# Tuning a helical minibinder against a PIN domain

The target is a PIN domain-containing protein from Sulfolobaceae.

Target sequence: MIVDTGVLIEYINEAGKYHEKVRKLIESSTSLFVTPITLSEVLYVSYRVYREAGLNDANDYAKEFVEWLSSKLKVTEINHEIVIKAGEIKKKYGIALPDCYVIATADYLKDKALFKKEKEIIQAPDRIRKELGDIITFIDEI

Starting binder: RRKILSKQLKISKEYGKKYPDDPELRDKYQDFADAALEYIVESGDDDDDDDDDEDINRLWRDAQTAFKAFMKVAKRLAKRDQ

Structure prediction before any mutation:
Amino acid sequence: MIVDTGVLIEYINEAGKYHEKVRKLIESSTSLFVTPITLSEVLYVSYRVYREAGLNDANDYAKEFVEWLSSKLKVTEINHEIVIKAGEIKKKYGIALPDCYVIATADYLKDKALFKKEKEIIQAPDRIRKELGDIITFIDEI
Amino acid sequence: RRKILSKQLKISKEYGKKYPDDPELRDKYQDFADAALEYIVESGDDDDDDDDDEDINRLWRDAQTAFKAFMKVAKRLAKRDQ
């Protein structure tokens, strides 16, 4: 499975309802993939989370988390075919470009794109569900 | 908004440590933690930019509602200990 930022951030949301499932998924699995773009997004989102939690060295904690994720997950390569597909998904569905890369990478690898919630990708919900439903999965479904 | 939320996160964590075995407090803490995360992820770094976005304002209200519900339980537990 190719995992989205929203899923990975739940690893540091220790009190959250998804935390334990995400922790088990990351710590015990060798089949999780992450795009380089998603890792960059995790850096600045986790920085915000750590800063709001009152950590003085929030950026250092965010860098350490991304480094740890890179050691636990398989970082995908971005090739020309994935670039074109991500752009086509952006054009056709209008979802955020990092999410387009997650979906394009999942399609290329013949795997699933794992997101936290439908609203993270639903801006044209009926069409996305109909045309991408076989590629996209959510944390509550697994 | 950020200053307020940061203080609220600190307060909620301290109460969670003080009453770690209370299931109602744990549930309300989880609700607040999740709502705060949604706001943090969507709001960006500048509080002034958030005032014009109804989706961001809704996430803020949700986080405040969850914090109030948490504090109601926390205050009841604190009175019991006095």
């Amino acid at each position: 499975m190719i995992v989205d930022t929203g899923v990975l951030i739940e690893y540091i949301n220790e009190a959250g309802k998804y935390h334990e499932k995400v922790r088990k998924l990351i710590e015990s699995s060798t089949s999780l993939f992450v795009t380089p773009i998603t890792l960059s997004e995790v850096l600045y989102v986790s920085y915000r989370v750590y800063r709001e939690a009152g950590l003085n060295d929030a950026n250092d904690y965010a860098k350490e988390f991304v480094e740890w994720l890179s050691s636990k997950l398989k970082v995908t390569e971005i090739n020309h075919e994935i670039v074109i597909k991500a752009g086509e998904i952006k054009k056709k569905y209008g979802i955020a470009l990092p999410d387009c890369y997650v979906i394009a990478t999942a399609d290329y690898l013949k795997d699933k794109a794992l997101f936290k919630k439908e609203k993270e990708i639903i801006q044209a919900p009926d069409r996305i569900r109909k045309e991408l439903g076989d590629i996209i999965t959510f944390i509550d479904e697994i | 908004r950020r200053k307020i939320l940061s203080k609220q996160l600190k307060i909620s964590k301290e109460y969670g440590k003080k009453y770690p075995d209370d299931p109602e407090l744990r549930d309300k803490y989880q609700d607040f933690a999740d709502a705060a995360l949604e706001y943090i992820v969507e709001s960006g770094d500048d509080d002034d930019d958030d005032d014009d976005d109804e989706d961001i304002n809704r996430l803020w209200r949700d986080a405040q509602t969850a914090f109030k519900a948490f504090m109601k339980v926390a205050k009841r537990l604190a009175k019991r200990d006095q």

All structures and binding outcomes here are computational estimates, and none has been measured.

The binder has 82 residues and three helices. Its second helix lies across the target, with Tyr29, Gln30, Ala33 and Asp34 along the target loop spanning Asn13 to Lys17. Further along, binder Leu37 meets target Ile9 and Asn13, while binder Ile40 rests against target Arg48, Val49 and Glu52. The first helix also reaches target Glu52, and binder Glu38 and Asp45 pair with positive target side chains.

Each step mutates the parent sequence, meaning the best binder so far, and is compared with it.

## 1. Leu9Ile

Binder Leu9, in the first helix, leans against target Glu52. With isoleucine there, predicted binding is improved, and the mutation enters the parent sequence.

Ile9 touches the same glutamate. Elsewhere, binder Asp45 settles against target Arg48 and binder Gln30 eases away from target Ala15. A small shift in seating may be responsible, but the contacts offer no clear explanation.

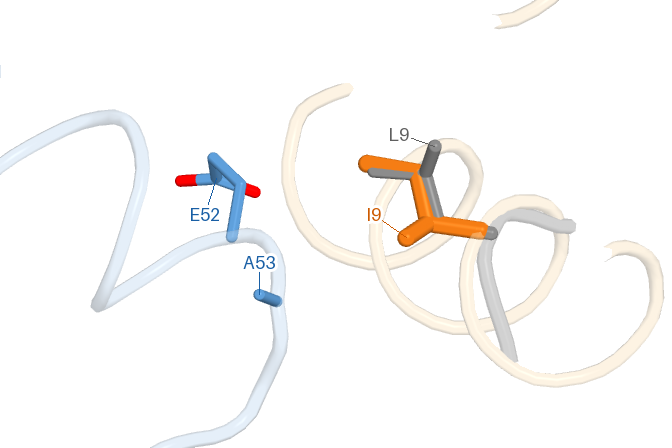
Leu9Ile beside target Glu52 and Ala53, with the old side chain in gray, the new one in orange and target residues in blue. Each close-up shows one of several predicted models, with close polar atoms joined by dashes; the text follows the consensus of the predictions, so the two can differ.

## 2. Tyr29Asp, Leu37Met and Asp45Glu

Binder Tyr29 contacts target Ala15, Leu37 contacts target Ile9 and Asn13, and the loop residue Asp45 lies against target Tyr44 and Arg48, forming a salt bridge with the latter. The modelled interface deteriorates, so all three mutations are dropped.

Asp29 only grazes Ala15, Met37 extends to target Val49, and Glu45 moves its salt bridge to target Arg51. Binder Gln30 also loses its hydrogen bond to Ala15. Thinner coverage of that loop could be the cost, though no single mutation can be blamed.

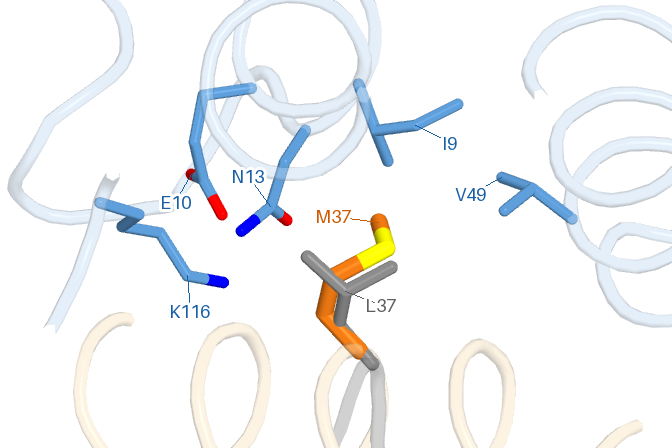
Leu37Met among target Ile9, Asn13 and Val49.

## 3. Gln30Ala, Ser43Ala and Gly44Pro

Binder Gln30 hydrogen bonds to the backbone of target Ala15 and touches target Gly16 and Lys17. Ser43 and Gly44, just past the second helix, brush target Arg48. Computed binding goes up, and all three mutations are kept.

Ala30 gives up most of the glutamine's contact, while the backbone of Ala43 gains a hydrogen bond to Arg48. Proline restricts backbone motion, so Pro44 may help hold this arrangement, but the individual contributions cannot be separated.

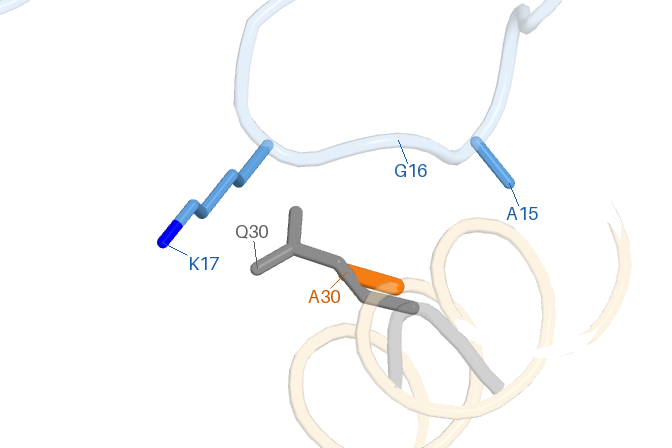
Gln30Ala next to target Ala15, Gly16 and Lys17.

## 4. Arg2Trp

Binder Arg2 forms a salt bridge with target Glu52 and also lies against the like-charged target Arg51. Tryptophan is expected to reduce affinity, and the arginine stays.

Trp2 retains only the contact with Glu52. Losing the salt bridge and the packing against Arg51 apparently outweighs any relief from charge repulsion.

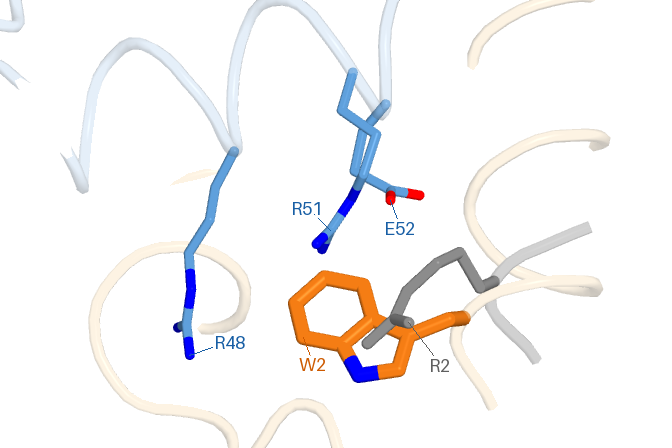
Arg2Trp near target Arg48, Arg51 and Glu52.

## 5. Ala33Arg

The methyl group of binder Ala33 sits against target Ala15. Predicted binding is sharply reduced with arginine, which is discarded.

The complex can no longer be modelled reliably, so the new contacts are unknown. The helix probably runs too close to the target loop to admit a long, charged side chain.

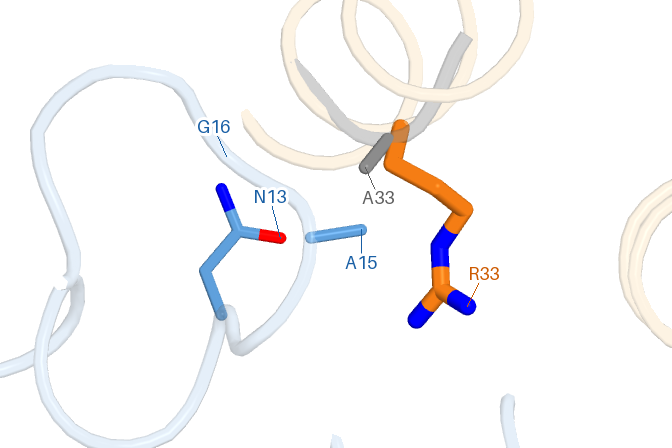
Ala33Arg by target Asn13, Ala15 and Gly16.

## 6. Arg2Glu, Ala33His and Leu37Ile

Binder Arg2 pairs with target Glu52, Ala33 touches target Ala15, and Leu37 covers target Ile9 and Asn13. Computed binding falls steeply, leaving the parent sequence as it was.

Glu2 bridges to target Arg51 but now faces a like charge in Glu52. His33 loses Ala15, Ile37 adds target Val49, and the backbone of binder Val41 lets go of target Arg48. Step 5 makes the bulk at position 33 a suspect, although the other mutations may contribute.

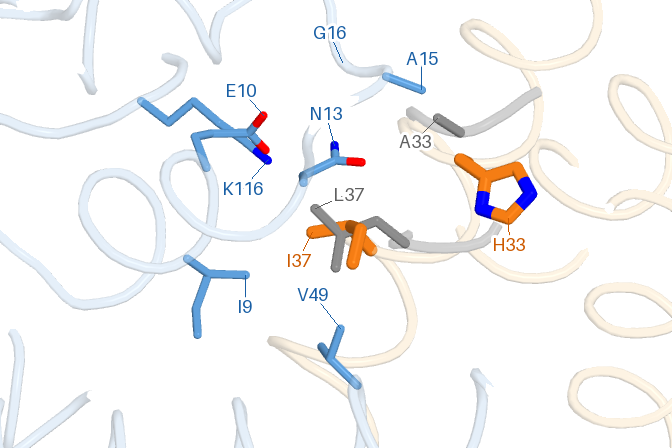
Leu37Ile and Ala33His facing target Ile9, Asn13, Ala15 and Val49.

## 7. Ser6Thr

Binder Ser6 hydrogen bonds to the backbone of target Glu52. With threonine, predicted binding is essentially unchanged, and serine remains.

Thr6 preserves the bond and adds some packing against Glu52. Either hydroxyl seems to serve, and the extra methyl brings no evident benefit.

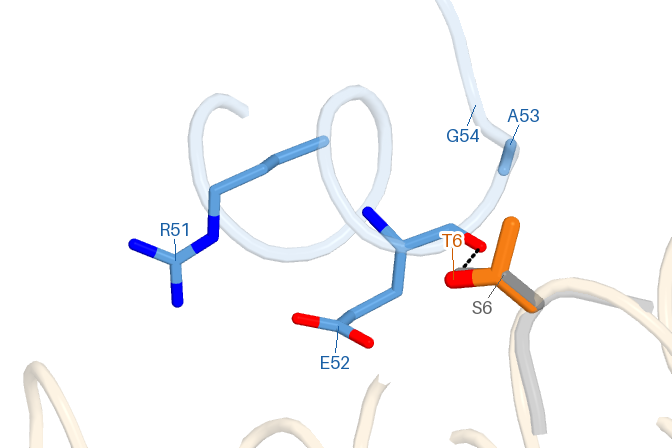
Ser6Thr beside target Glu52, Ala53 and Gly54.

## 8. Ile9Gln

Binder Ile9 rests on target Glu52. Swapping it for glutamine leaves computed binding about level, so the parent sequence keeps isoleucine.

Gln9 only skims target Glu52 and Ala53. Close hydrophobic contact appears dispensable here, which leaves the advantage of isoleucine over leucine unexplained.

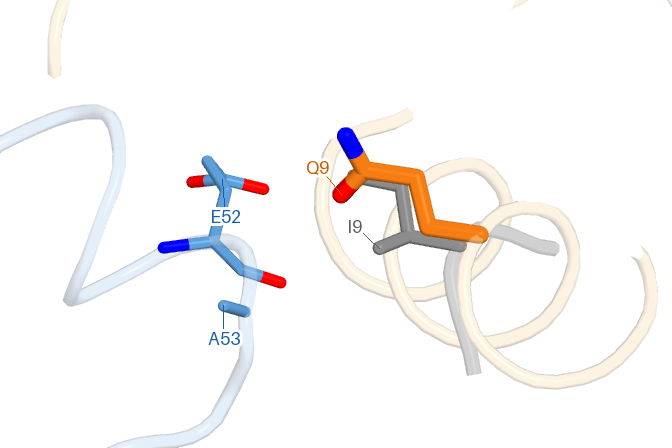
Ile9Gln near target Glu52 and Ala53.

## 9. Leu37Thr and Ile40Glu

Binder Leu37 lies on target Ile9 and Asn13, and Ile40 fits against target Arg48, Val49 and Glu52. The modelled interface deteriorates severely, and neither mutation survives.

No dependable binding arrangement emerges. Threonine shortens one hydrophobic side chain, while glutamate brings a negative charge toward Val49 and Glu52. Either could disrupt the central packing.

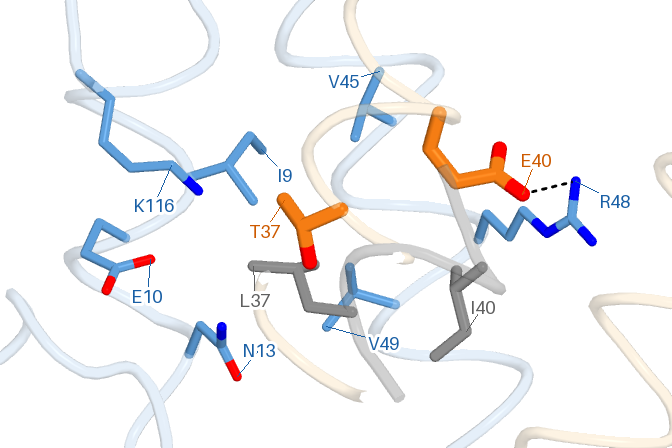
Leu37Thr and Ile40Glu opposite target Ile9, Asn13, Arg48 and Val49.

## 10. Leu37Ala

Here binder Leu37, the partner of target Ile9 and Asn13, is mutated alone. Alanine is expected to reduce affinity greatly and is rejected.

The binder's placement becomes uncertain. Alanine suits a helix well, so the likelier problem is the gap left by removing most of the leucine side chain.

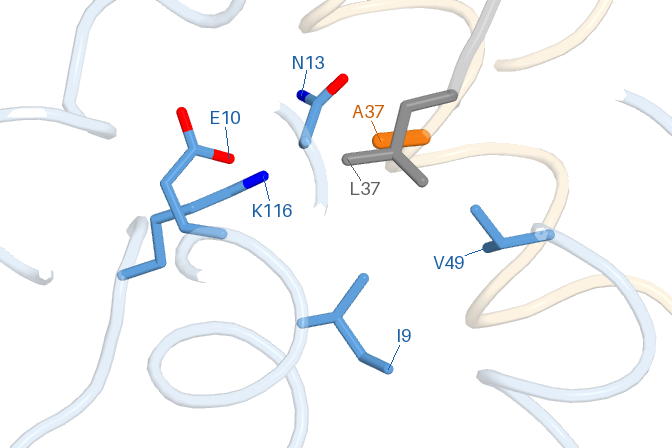
Leu37Ala across from target Ile9, Asn13 and Val49.

## 11. Ala33Tyr and Leu37Tyr

Binder Ala33 meets target Ala15, one helical turn from Leu37 on target Ile9 and Asn13. With tyrosine at both, predicted binding drops heavily, and the pair is set aside.

There is no trustworthy model of the new contacts. The rings plausibly crowd this close-fitting face, though the effect of Tyr37 alone is unknown.

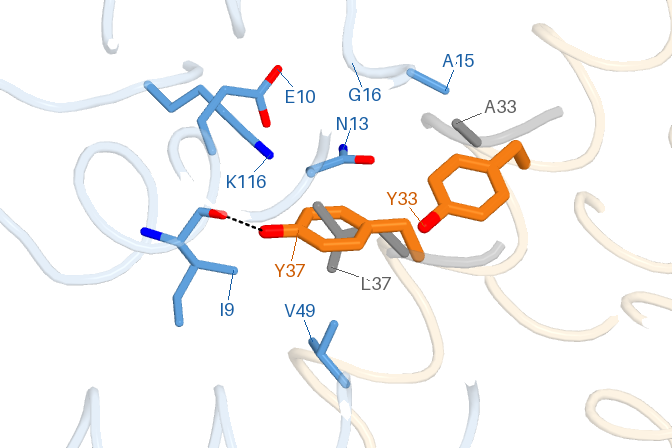
Leu37Tyr and Ala33Tyr with target Ile9, Asn13, Ala15 and Gly16.

## 12. Ser6Thr and Glu14Lys

Binder Ser6 bonds to the backbone of target Glu52, whereas Glu14 has no lasting target contact. Computed binding holds steady, and neither mutation is adopted.

Thr6 behaves as before, and binder Ile9 gains contact with target Ala53. Lys14 stays clear of the target, probably explaining why the charge reversal matters so little.

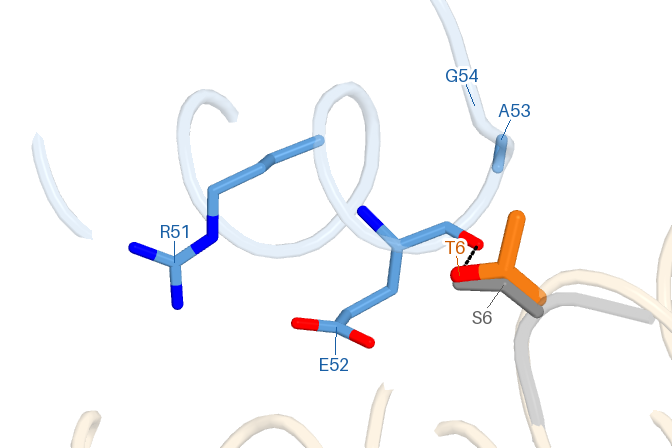
Ser6Thr alongside target Arg51, Glu52 and Ala53.

## 13. Tyr29His and Arg61Asp

Binder Tyr29 touches target Ala15, while Arg61, in the third helix, makes no consistent contact. The modelled interface improves, and both mutations join the parent sequence.

His29 keeps a ring against Ala15, and Asp61 remains off the interface. The contacts do not explain the gain, which could come from the smaller ring, the altered charge or both.

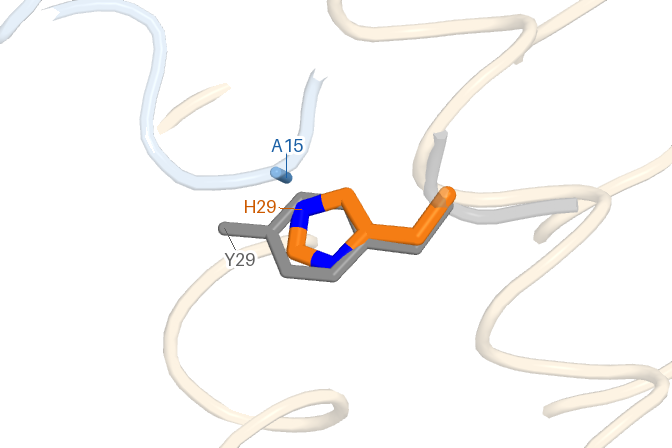
Tyr29His beside target Ala15.

## 14. Arg58Gln

Binder Arg58 began near target Lys119, a like charge, but has been clear of it since step 3. Predicted binding is about the same with glutamine, so arginine is retained.

Gln58 has no regular partner on the target either. There was presumably little repulsion left to remove.

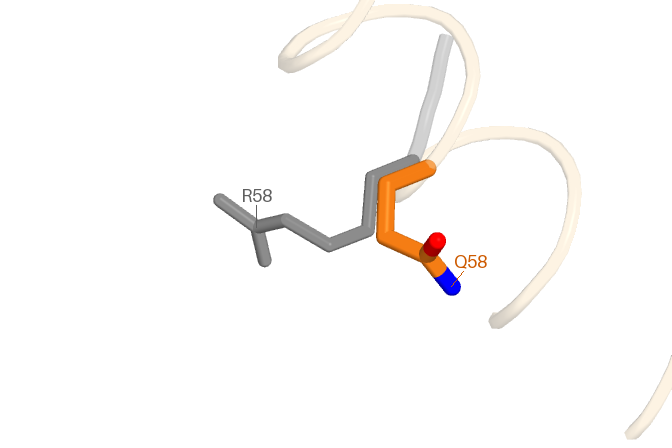
Arg58Gln, with no target residue close enough to be drawn.

## 15. Arg26Lys and Asp47Gly

Neither binder Arg26, in the second helix, nor Asp47, in the acidic loop, stays in touch with the target. Computed binding hardly moves, and the parent sequence stands.

The replacements are equally detached. A conservative swap and the loss of one aspartate among many seem easy to absorb.

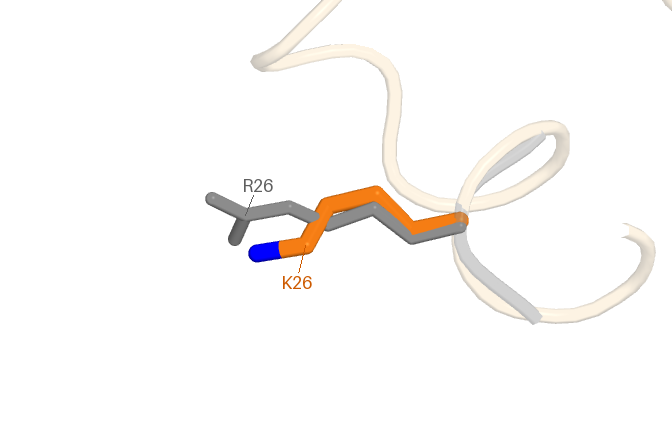
Arg26Lys, with no target residue near enough to appear.

## 16. Ser6Thr, Asp27Ala and Arg58Gln

Binder Ser6 holds the backbone of target Glu52, while Asp27 and Arg58 lie outside the interface. No appreciable change in affinity is expected, and none of these mutations is carried forward.

Thr6 again adds packing, and Ala27 and Gln58 find no partners. The backbone bond from binder Val41 to target Arg48 disappears, suggesting that this one bond is not essential.

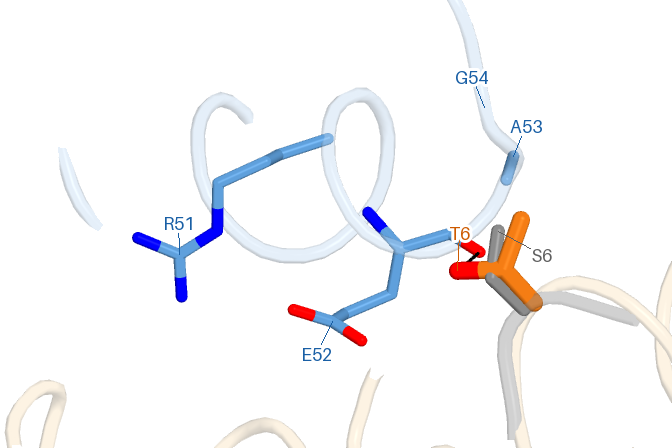
Ser6Thr near target Glu52, Ala53 and Gly54.

## 17. Asp27Ala and Glu38Arg

Binder Asp27 has no stable target contact, and Glu38 forms a salt bridge with target Lys117. Predicted binding is effectively unchanged, so both original residues stay.

Ala27 remains uninvolved, while Arg38 pairs with target Glu118. This stretch of the target offers both charges, so one salt bridge probably substitutes for the other.

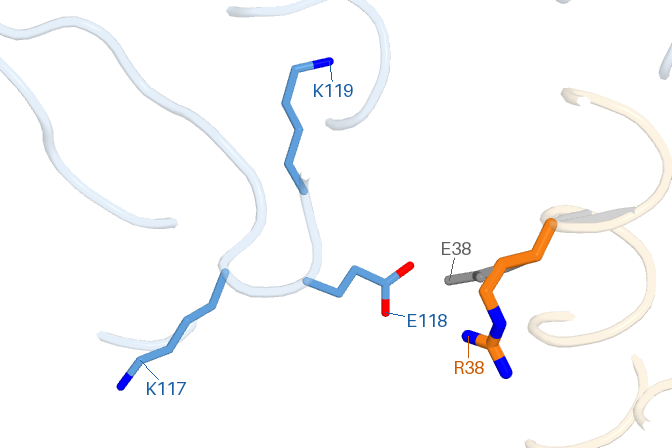
Glu38Arg by target Lys117, Glu118 and Lys119.

## 18. Ser6Thr and Lys10Leu

Binder Ser6 bonds to the backbone of target Glu52, and Lys10 makes no persistent contact. The modelled interface neither improves nor deteriorates noticeably, and the mutations are not kept.

Thr6 adds packing and a further hydrogen bond to Glu52, and Leu10 grazes target Ala53. However, binder Arg2 loses its salt bridge to Glu52, so gains and losses may cancel.

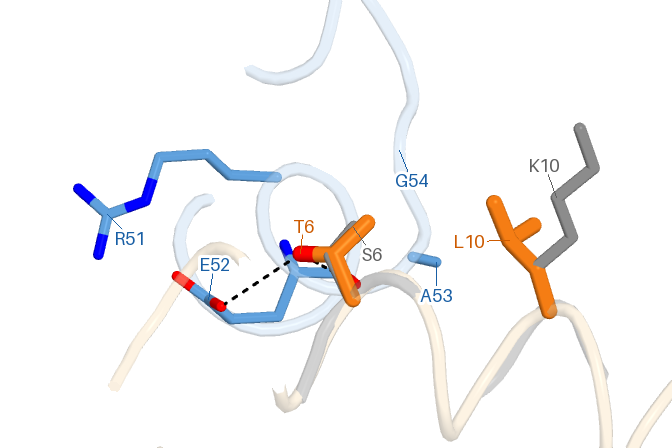
Ser6Thr and Lys10Leu beside target Glu52, Ala53 and Gly54.

## The final design

The best design comes from step 13 and carries Leu9Ile, Tyr29His, Gln30Ala, Ser43Ala, Gly44Pro and Arg61Asp. Its predicted binding is far better than that of the starting binder, and its interface is modelled with confidence.

Final binder: RRKILSKQIKISKEYGKKYPDDPELRDKHADFADAALEYIVEAPDDDDDDDDDEDINRLWDDAQTAFKAFMKVAKRLAKRDQ

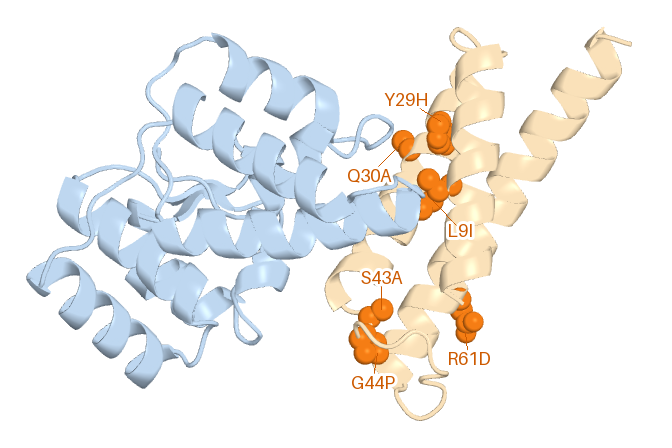
The final complex, with the target in pale blue, the binder in pale orange and side chains that differ from the start as orange spheres.

## What this target wants

The predictions favor a closely fitted second helix, with a small alanine at binder position 33 against target Ala15 and leucine at 37 against target Ile9 and Asn13. Hydrophobic Ile40 extends that surface to target Val49, although it was never mutated alone. Binder Asp34, never varied, hydrogen bonds to target Asn13 and Lys17.

Around this center, the models favor binder Arg2 and a hydroxyl at position 6, both facing target Glu52. Position 9 does better with isoleucine than leucine but also accepts glutamine. His29, Ala30, Ala43 and Pro44 belong to favorable combinations, without individual proof. The binder's backbone at 40, 41 and 43 bonds to target Arg48, Asp45 pairs with target Arg48 and Arg51, and position 38 tolerates either glutamate or arginine.

The predictions argue against bulk at 33, shrinking Leu37 and putting tryptophan at 2. Every design that replaced Leu37 fared worse, even those with extra contact to target Val49, so a new contact alone is poor evidence of a better binder.